User: The target is the carrier domain of atrochrysone carboxylic acid synthase from Aspergillus fumigatus.

Target sequence: STESPIVHRAMALIAAETAIELTELSDETAFSSIGVDSLLSLVLAEKFTAEFHLDFRSSLFLDCPTIGDLKAWLIDYC

Starting binder: SPEAVRAAKEEAMALAVRLYREMRASPAFTRGEAREAGNLVVEAALELGERGDEAKLQELIRLVRDVLEAGPTPERVEELKRKVRELVQ

Backbone model:
């Protein structure tokens, strides 16, 4: 499968921080259900910023409450 | 001032992320311990910021910074957690 490289890398970073297997992150998965709280939102935004060289804010995880929402956002804006 | 409170809150939250990352890089801590400590500091910063309590935010910053400068150890992190909980009470 030829998933967007940016989306694939973002999912890998989320999987690493949450200790959830990459294959278990479905589009319907809510970030709140896998432990992405205030701290991890800040951590992930920082990691995304470093990885993608764009300014990611922790509010992204409020604007994109599910994995699917984040994937769509990344495709549209990156 | 409201601007000073906001800046202190943001600094404390940035220090919480640094604490988390340093604890995650250390074999002395589990992932859960790093998450607990970092989240405690973030939540304290948010609460004190909501209260507009700049003095306590500056104390929070000092407490976390002291641990980061010395290097986090289980003893230092447990003492930090106790002080942060007391500070927010």
């Amino acid at each position: 499968s030829t998933e967007s490289p940016i989306v694939h890398r973002a999912m890998a970073l989320i999987a690493a921080e949450t200790a959830i297997e990459l294959t278990e992150l479905s589009d319907e998965t809510a970030f709140s259900s896998i432990g992405v709280d205030s701290l991890l939102s800040l951590v992930l935004a920082e990691k995304f910023t470093a990885e993608f060289h764009l300014d990611f804010r922790s509010s992204l995880f409020l604007d994109c409450p599910t994995i699917g929402d984040l994937k769509a956002w990344l495709i549209d804006y990156c | 001032s409201p601007e000073a409170v906001r800046a202190a809150k943001e600094e404390a939250m940035a220090l919480a992320v640094r604490l988390y990352r340093e604890m995650r890089a250390s074999p002395a801590f589990t992932r859960g311990e790093a998450r607990e400590a970092g989240n405690l500091v973030v939540e304290a910063a948010l609460e004190l910021g909501e209260r507009g309590d700049e003095a306590k935010l500056q104390e929070l910053i000092r407490l976390v910074r002291d641990v980061l400068e010395a290097g986090p150890t289980p003893e230092r992190v447990e003492e930090l957690k106790r002080k942060v909980r007391e500070l927010v009470q």

All structures and binding outcomes here are computed predictions, not measurements.

The first mutant is R35T/G38D. Binder Arg35 forms a salt bridge with target Asp37, hydrogen-bonds to the Gly35 backbone and rests on Leu40; binder Gly38 grazes target Leu39. True or false: these changes are predicted to favor binding.

Expert: False; they are predicted to disfavor it strongly, and the starting design remains the current lead. No reliable pose emerges. Removing a positive charge and adding a negative one near target Asp37 may be responsible.

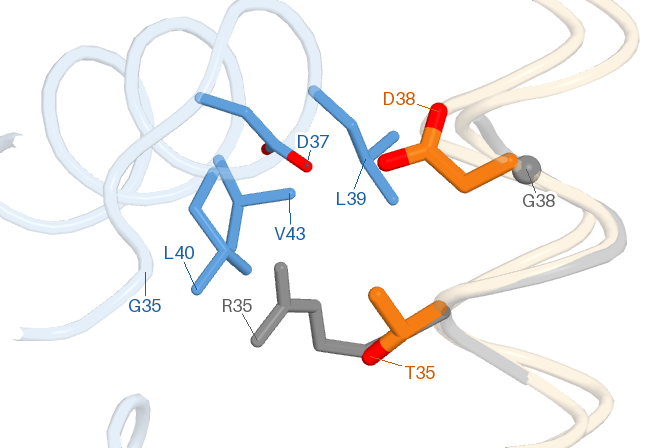
R35T/G38D overlaid on the earlier pose near target Asp37, Leu39 and Leu40, with old side chains gray, new ones orange and target residues blue. These views use one predicted model apiece and draw its polar contacts as dashes; the text goes by what most predictions agree on, which may be fewer bonds.

User: Is V17R/Y20M/R31E/R35W likely to hurt the interaction? Besides Arg35, it replaces binder Val17, against target Leu42 and Val43; Tyr20, which hydrogen-bonds to target Glu17 and covers Leu39, Leu40 and Val43; and Arg31, which bonds to the target backbone at Ala16 and Glu17.

Expert: Yes, it is predicted to hurt badly. The binder cannot be placed with confidence, plausibly because hydrophobic and polar contacts are disrupted together.

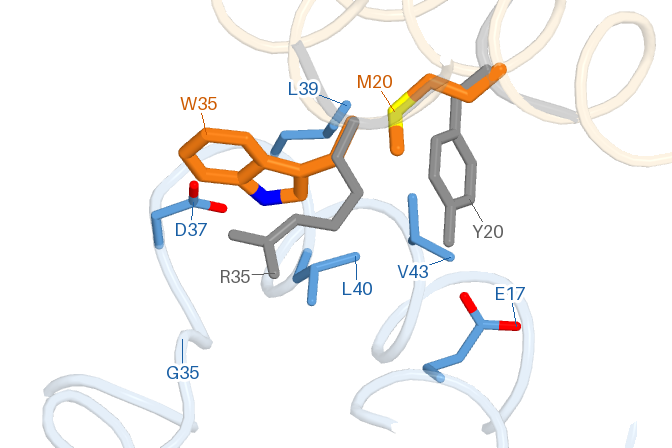
R35W and Y20M overlaid on the earlier pose near target Glu17, Asp37 and Leu40.

User: Does M13E/R24K/N39Q reduce predicted affinity? Binder Met13 brushes target Leu42, Arg24 pairs with target Glu17, and Asn39 leans on target Leu39.

Expert: No, it raises predicted affinity and becomes the current lead. Binder Glu13 lies against target Leu42, and Lys24 keeps the salt bridge. Binder Gln39 contacts target Asp37 and Leu39, hydrogen-bonding to Ser38 and the Leu39 backbone. Its longer reach may explain the gain, though no change is tested alone.

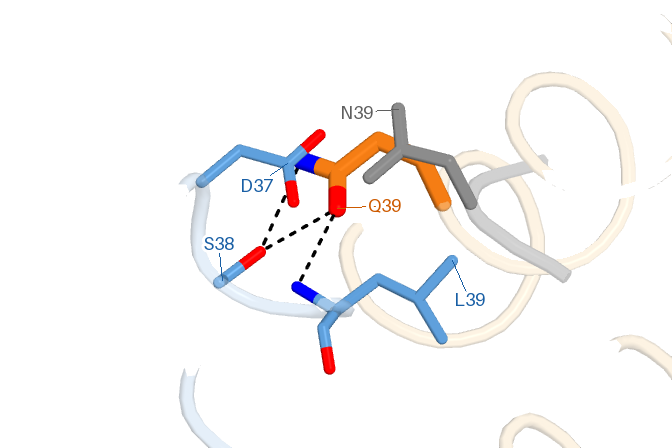
N39Q beside target Asp37, Ser38 and Leu39.

User: A16F/Q39N replaces that glutamine and binder Ala16, which skims target Leu39. True or false: it would cost some predicted binding.

Expert: True, much predicted binding is lost. Binder Phe16 finds no lasting contact. Binder Asn39 bonds to target Asp37 and the Leu39 backbone but misses Ser38. The shorter amide or the added bulk could be at fault.

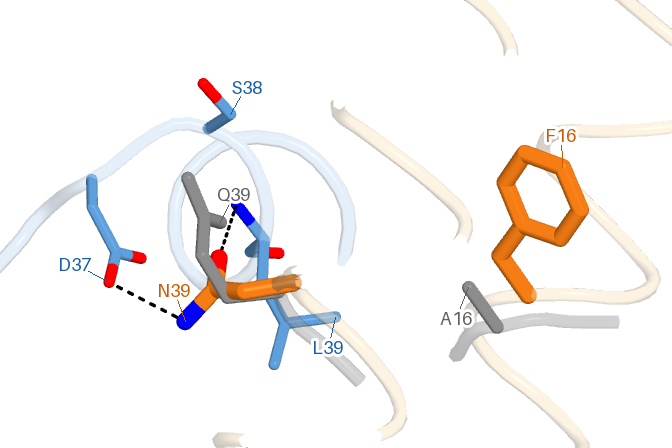
Q39N and A16F with target Asp37, Ser38 and Leu39.

User: Does E13W/A16I/V17K/L46E improve modelled binding? Binder Glu13 and Val17 share target Leu42, while binder Ala16 and Leu46 just reach target Leu39 and Ser38, respectively.

Expert: No, modelled binding is far worse. Binder Trp13 still meets target Leu42, and Ile16 stays marginal. Binder Lys17 pairs with target Glu46 but leaves Val43, and target Ser38 bonds to binder Glu46 instead of Gln39. A salt bridge may not repay putting charge on a hydrophobic patch.

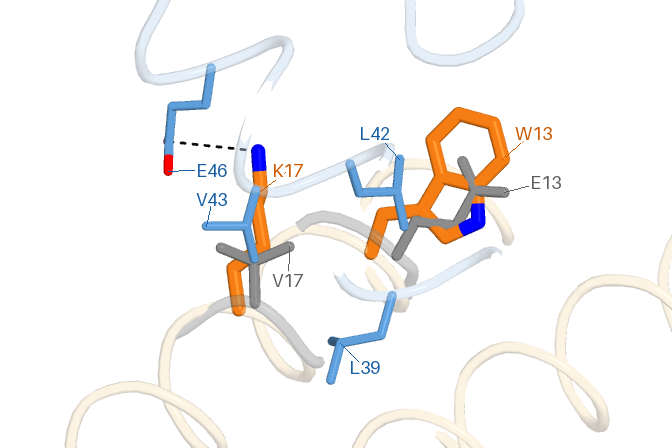
V17K and E13W with target Leu42, Val43 and Glu46.

User: Is V42I/L46G expected to keep, gain or lose binding? Binder Val42 sits against target Ser38, Leu39 and Leu42, with binder Leu46 at the edge of that serine.

Expert: It is expected to lose binding. Binder Ile42 keeps the leucines but not the serine, and Gly46 makes no steady contact. Isoleucine may fit less neatly, or glycine may loosen the binder's second helix.

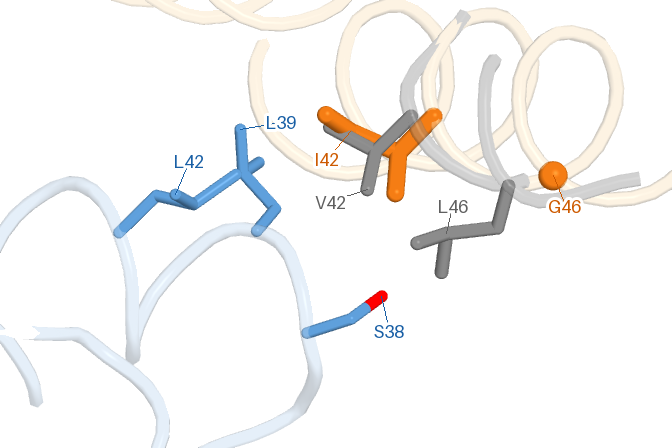
V42I/L46G near target Ser38, Leu39 and Leu42.

User: E13F/V17M/R21V/V42W replaces the binder residues around target Leu42, plus Arg21, which pairs with target Glu46. True or false: relative to the current lead, it would favor binding.

Expert: False; predicted binding falls steeply, with no dependable pose. Larger side chains may crowd target Leu42, and valine cannot preserve the salt bridge.

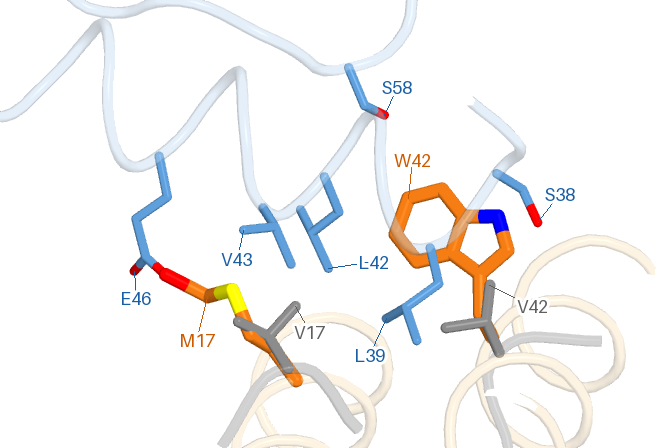
V17M and V42W with target Leu39, Leu42 and Val43.

User: Is K24N/R35N/G38I likely to hurt? Binder Lys24 pairs with target Glu17, Arg35 meets target Gly35 and Leu40, and Gly38 lies just beside target Leu39.

Expert: Yes, the predicted damage is large, and the binding geometry is uncertain. The asparagines may be too short to reach those partners, while isoleucine may fill space that target Leu39 needs.

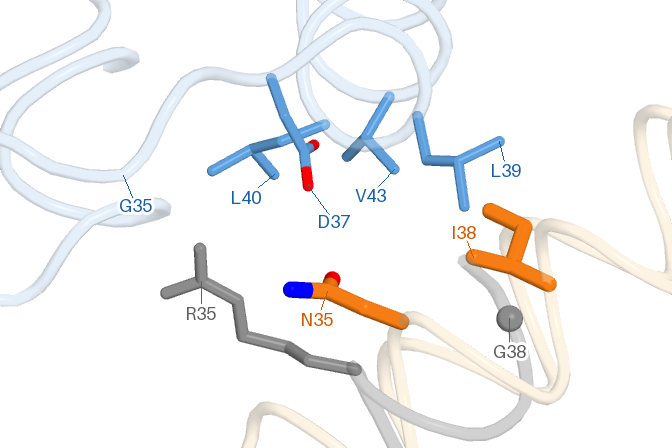
R35N and G38I with target Gly35, Leu39 and Leu40.

User: Does E13K/V17A/Y20I/V42E reduce affinity? Together, the old binder residues cover target Leu39, Leu40, Leu42 and Val43.

Expert: Yes, predicted affinity drops sharply, and no trustworthy complex appears. Shrinking binder positions 17 and 20 probably uncovers this patch, and glutamate at 42 would bring charge against leucines.

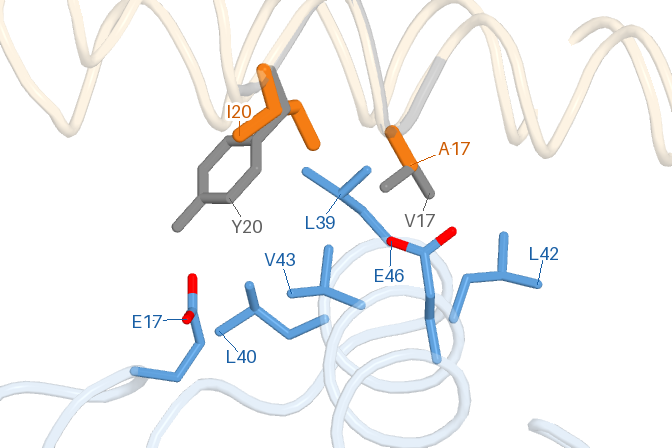
Y20I and V17A overlaid on the earlier pose near target Glu17, Leu39, Leu42 and Val43.

User: In R35Q/Q58R, the outgoing binder Arg35 touches target Gly35 and Leu40, while Gln58, on the binder's third helix, has no steady partner. True or false: this would cost binding.

Expert: False; it gains predicted binding and becomes the current lead. Binder Gln35 keeps those contacts, hydrogen-bonds to target Asp37 and nestles against it and Leu39. Binder Gln39 trades packing on target Leu39 for a bond to the Ser38 backbone. Binder Arg58 stays out of contact, so the compact amide at 35 is the likelier cause, though it is not isolated.

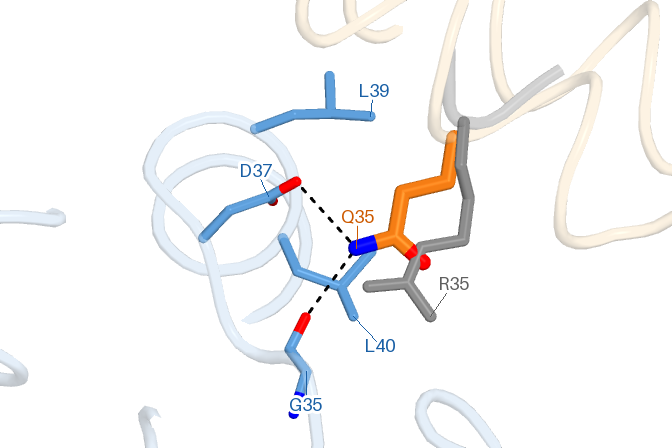
R35Q with target Gly35, Asp37, Leu39 and Leu40.

User: Does Q35R/Q39N improve binding? Both binder glutamines hydrogen-bond along the target stretch from Gly35 to Leu39.

Expert: No, predicted binding worsens. Binder Arg35 lacks the contacts with target Asp37 and Leu39, and Asn39 misses the target Ser38 backbone, although binder Glu43 now bonds to that serine. Glutamines seem better matched to this junction of loop and helix.

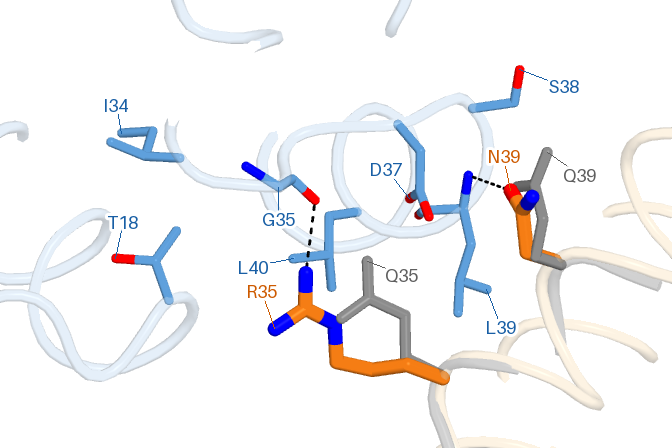
Q35R/Q39N with target Gly35, Asp37, Ser38 and Leu39.

User: Should V17Y/V42L keep, gain or lose binding? Both binder valines press against target Leu42.

Expert: It is predicted to lose a great deal. Binder Tyr17 meets target Val43 and Glu46 but leaves Leu42, while the leucine at binder position 42 keeps the valine's partners. Binder Glu13 also loses target Leu42, and Gln35 loses target Leu39, suggesting that extra bulk wedges the surfaces apart.

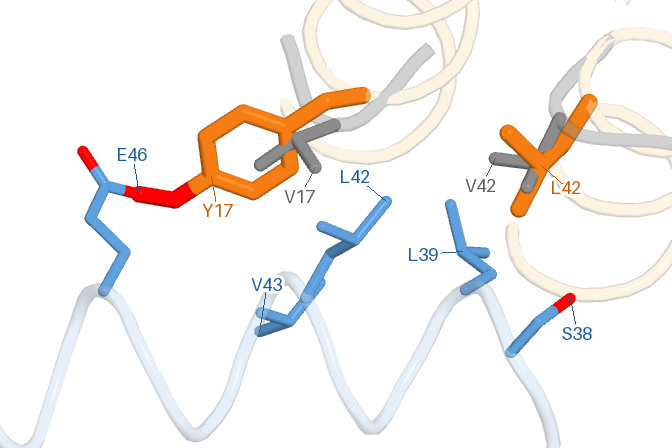
V42L and V17Y with target Leu39, Leu42, Val43 and Glu46.

User: In A4E/R21E/A28E/L46D, only binder Arg21 has a steady partner beforehand, target Glu46. True or false: this mutant would favor binding.

Expert: True, predicted binding improves, making this the current lead. Binder Glu21 pairs with target Lys47, and binder Arg18 takes over target Glu46; the other new residues have no steady contact. The added pairing may outweigh repulsion, since binder Glu21 lies near target Glu17 and Glu46, and binder Lys24 near target Lys47. The other changes could also contribute.

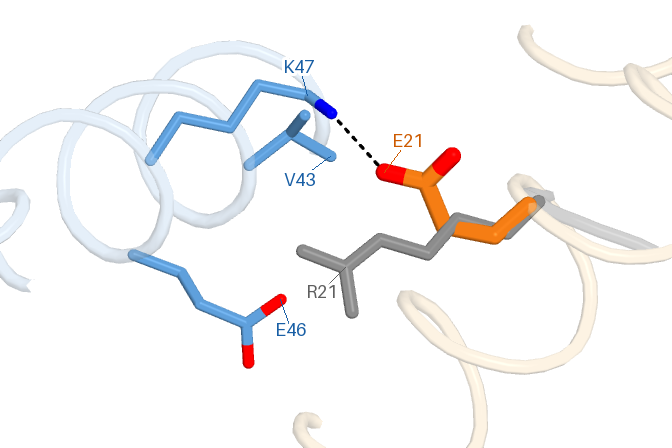
R21E with target Val43, Glu46 and Lys47.

User: Is E21R/K24M/Q35R likely to hurt? Binder Glu21, Lys24 and Gln35 engage target Lys47, Glu17 and Asp37, respectively.

Expert: Yes, it is expected to hurt. All those links disappear, and binder Arg21 replaces Arg18 at target Glu46 while sitting near the positive Lys47. A bond from binder Arg31 to the target Glu17 backbone apparently does not compensate.

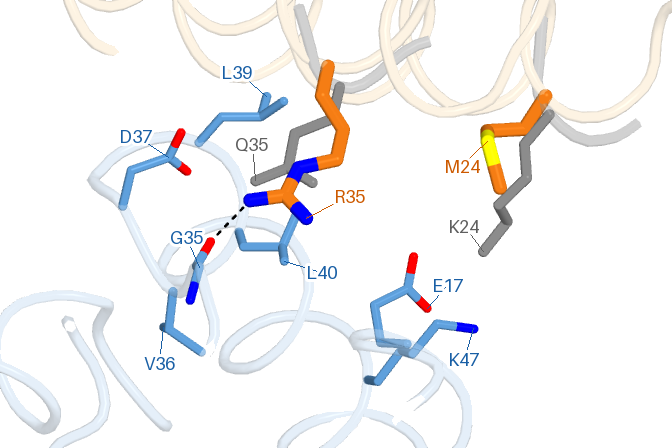
Q35R and K24M with target Glu17, Asp37 and Lys47.

User: Does V17Y/R31L/A34F/V42W reduce affinity? The binder valines cover target Leu39, Leu42 and Val43; binder Arg31 only grazes target Glu17 to Ala19, and Ala34 grazes target Leu39.

Expert: Yes, computed affinity falls greatly, without a convincing pose. Aromatic rings in place of small side chains may prevent close approach.

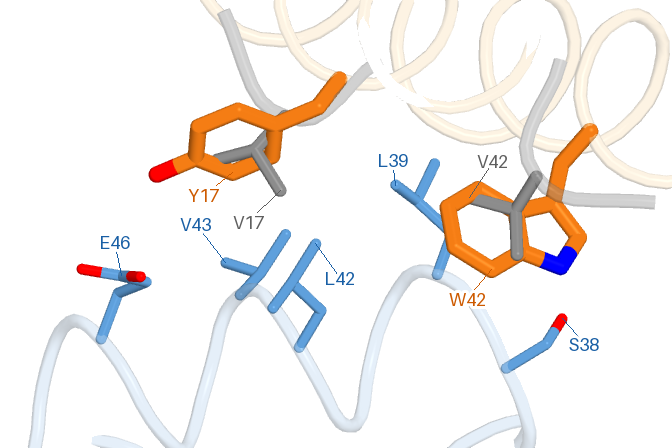
V17Y and V42W with target Leu39, Leu42 and Val43.

User: V17W/Y20H/Q35K/Q39N alters binder Val17 and Tyr20, on the target's hydrophobic patch, and both glutamines beside target Asp37. True or false: it would cost binding.

Expert: True, the predicted loss is large. No pose is reliable enough to show why, though packing and hydrogen bonding may both suffer.

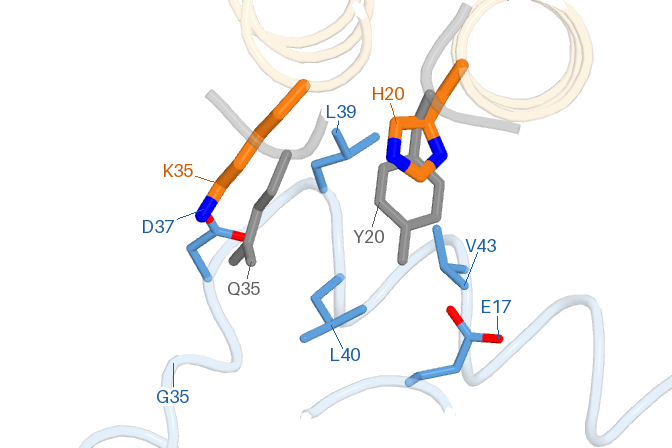
Q35K and Y20H with target Glu17, Asp37 and Leu40.

User: Does E21R/G32A/Q35R improve binding? Binder Glu21 pairs with target Lys47, Gly32 has no regular contact, and Gln35 bonds to target Gly35 and Asp37.

Expert: No, predicted binding is much worse. Binder Arg21 and Arg35 form salt bridges with target Glu46 and Asp37, but the Lys47 pairing goes, as does binder Arg18's bridge. Binder Gln39 shifts its bond from the backbone of target Ser38 to the side chain. These contacts hardly explain so large a drop.

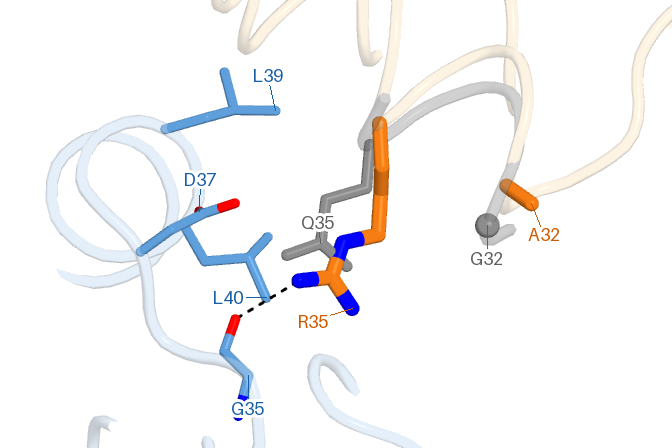
Q35R and G32A with target Gly35, Asp37 and Leu40.

User: Which design is best overall, and what does this target want?

Expert: The best carries M13E/R24K/N39Q, R35Q/Q58R and A4E/R21E/A28E/L46D, and is predicted to bind far better than the start, with a confidently modelled interface.

Final binder: SPEEVRAAKEEAEALAVRLYEEMKASPEFTRGEAQEAGQLVVEAADELGERGDEAKLRELIRLVRDVLEAGPTPERVEELKRKVRELVQ

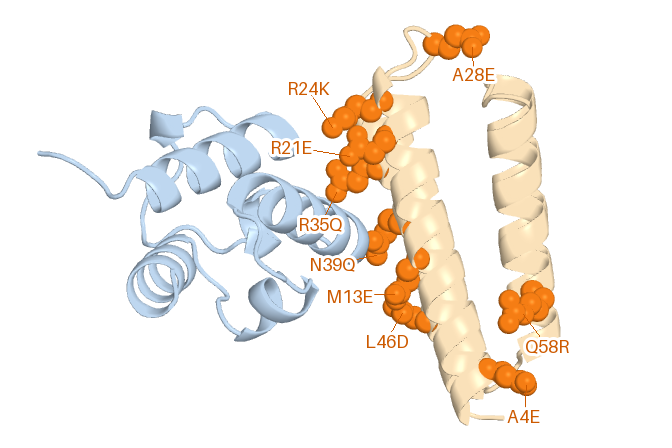
The final complex, with the target pale blue, the binder pale orange and side chains that differ from the start as orange spheres.

The predictions favor snug hydrophobic cover for target Leu39, Leu40, Leu42 and Val43. That comes from small valines at binder positions 17 and 42, Glu13 alongside, and Tyr20, which also hydrogen-bonds to target Glu17. Glutamines at binder positions 35 and 39 suit the backbone and polar groups around target Asp37. Complementary charges complete the interface, with binder Arg18, Glu21 and Lys24 facing target Glu46, Lys47 and Glu17, respectively.

The predictions disfavor mutants with bulky or charged residues at binder positions 17 and 42, larger ones at 16 and 38, a replacement for Tyr20, or a return to Arg35 or Asn39. Every mutant combines changes, so these preferences for single positions remain inferences.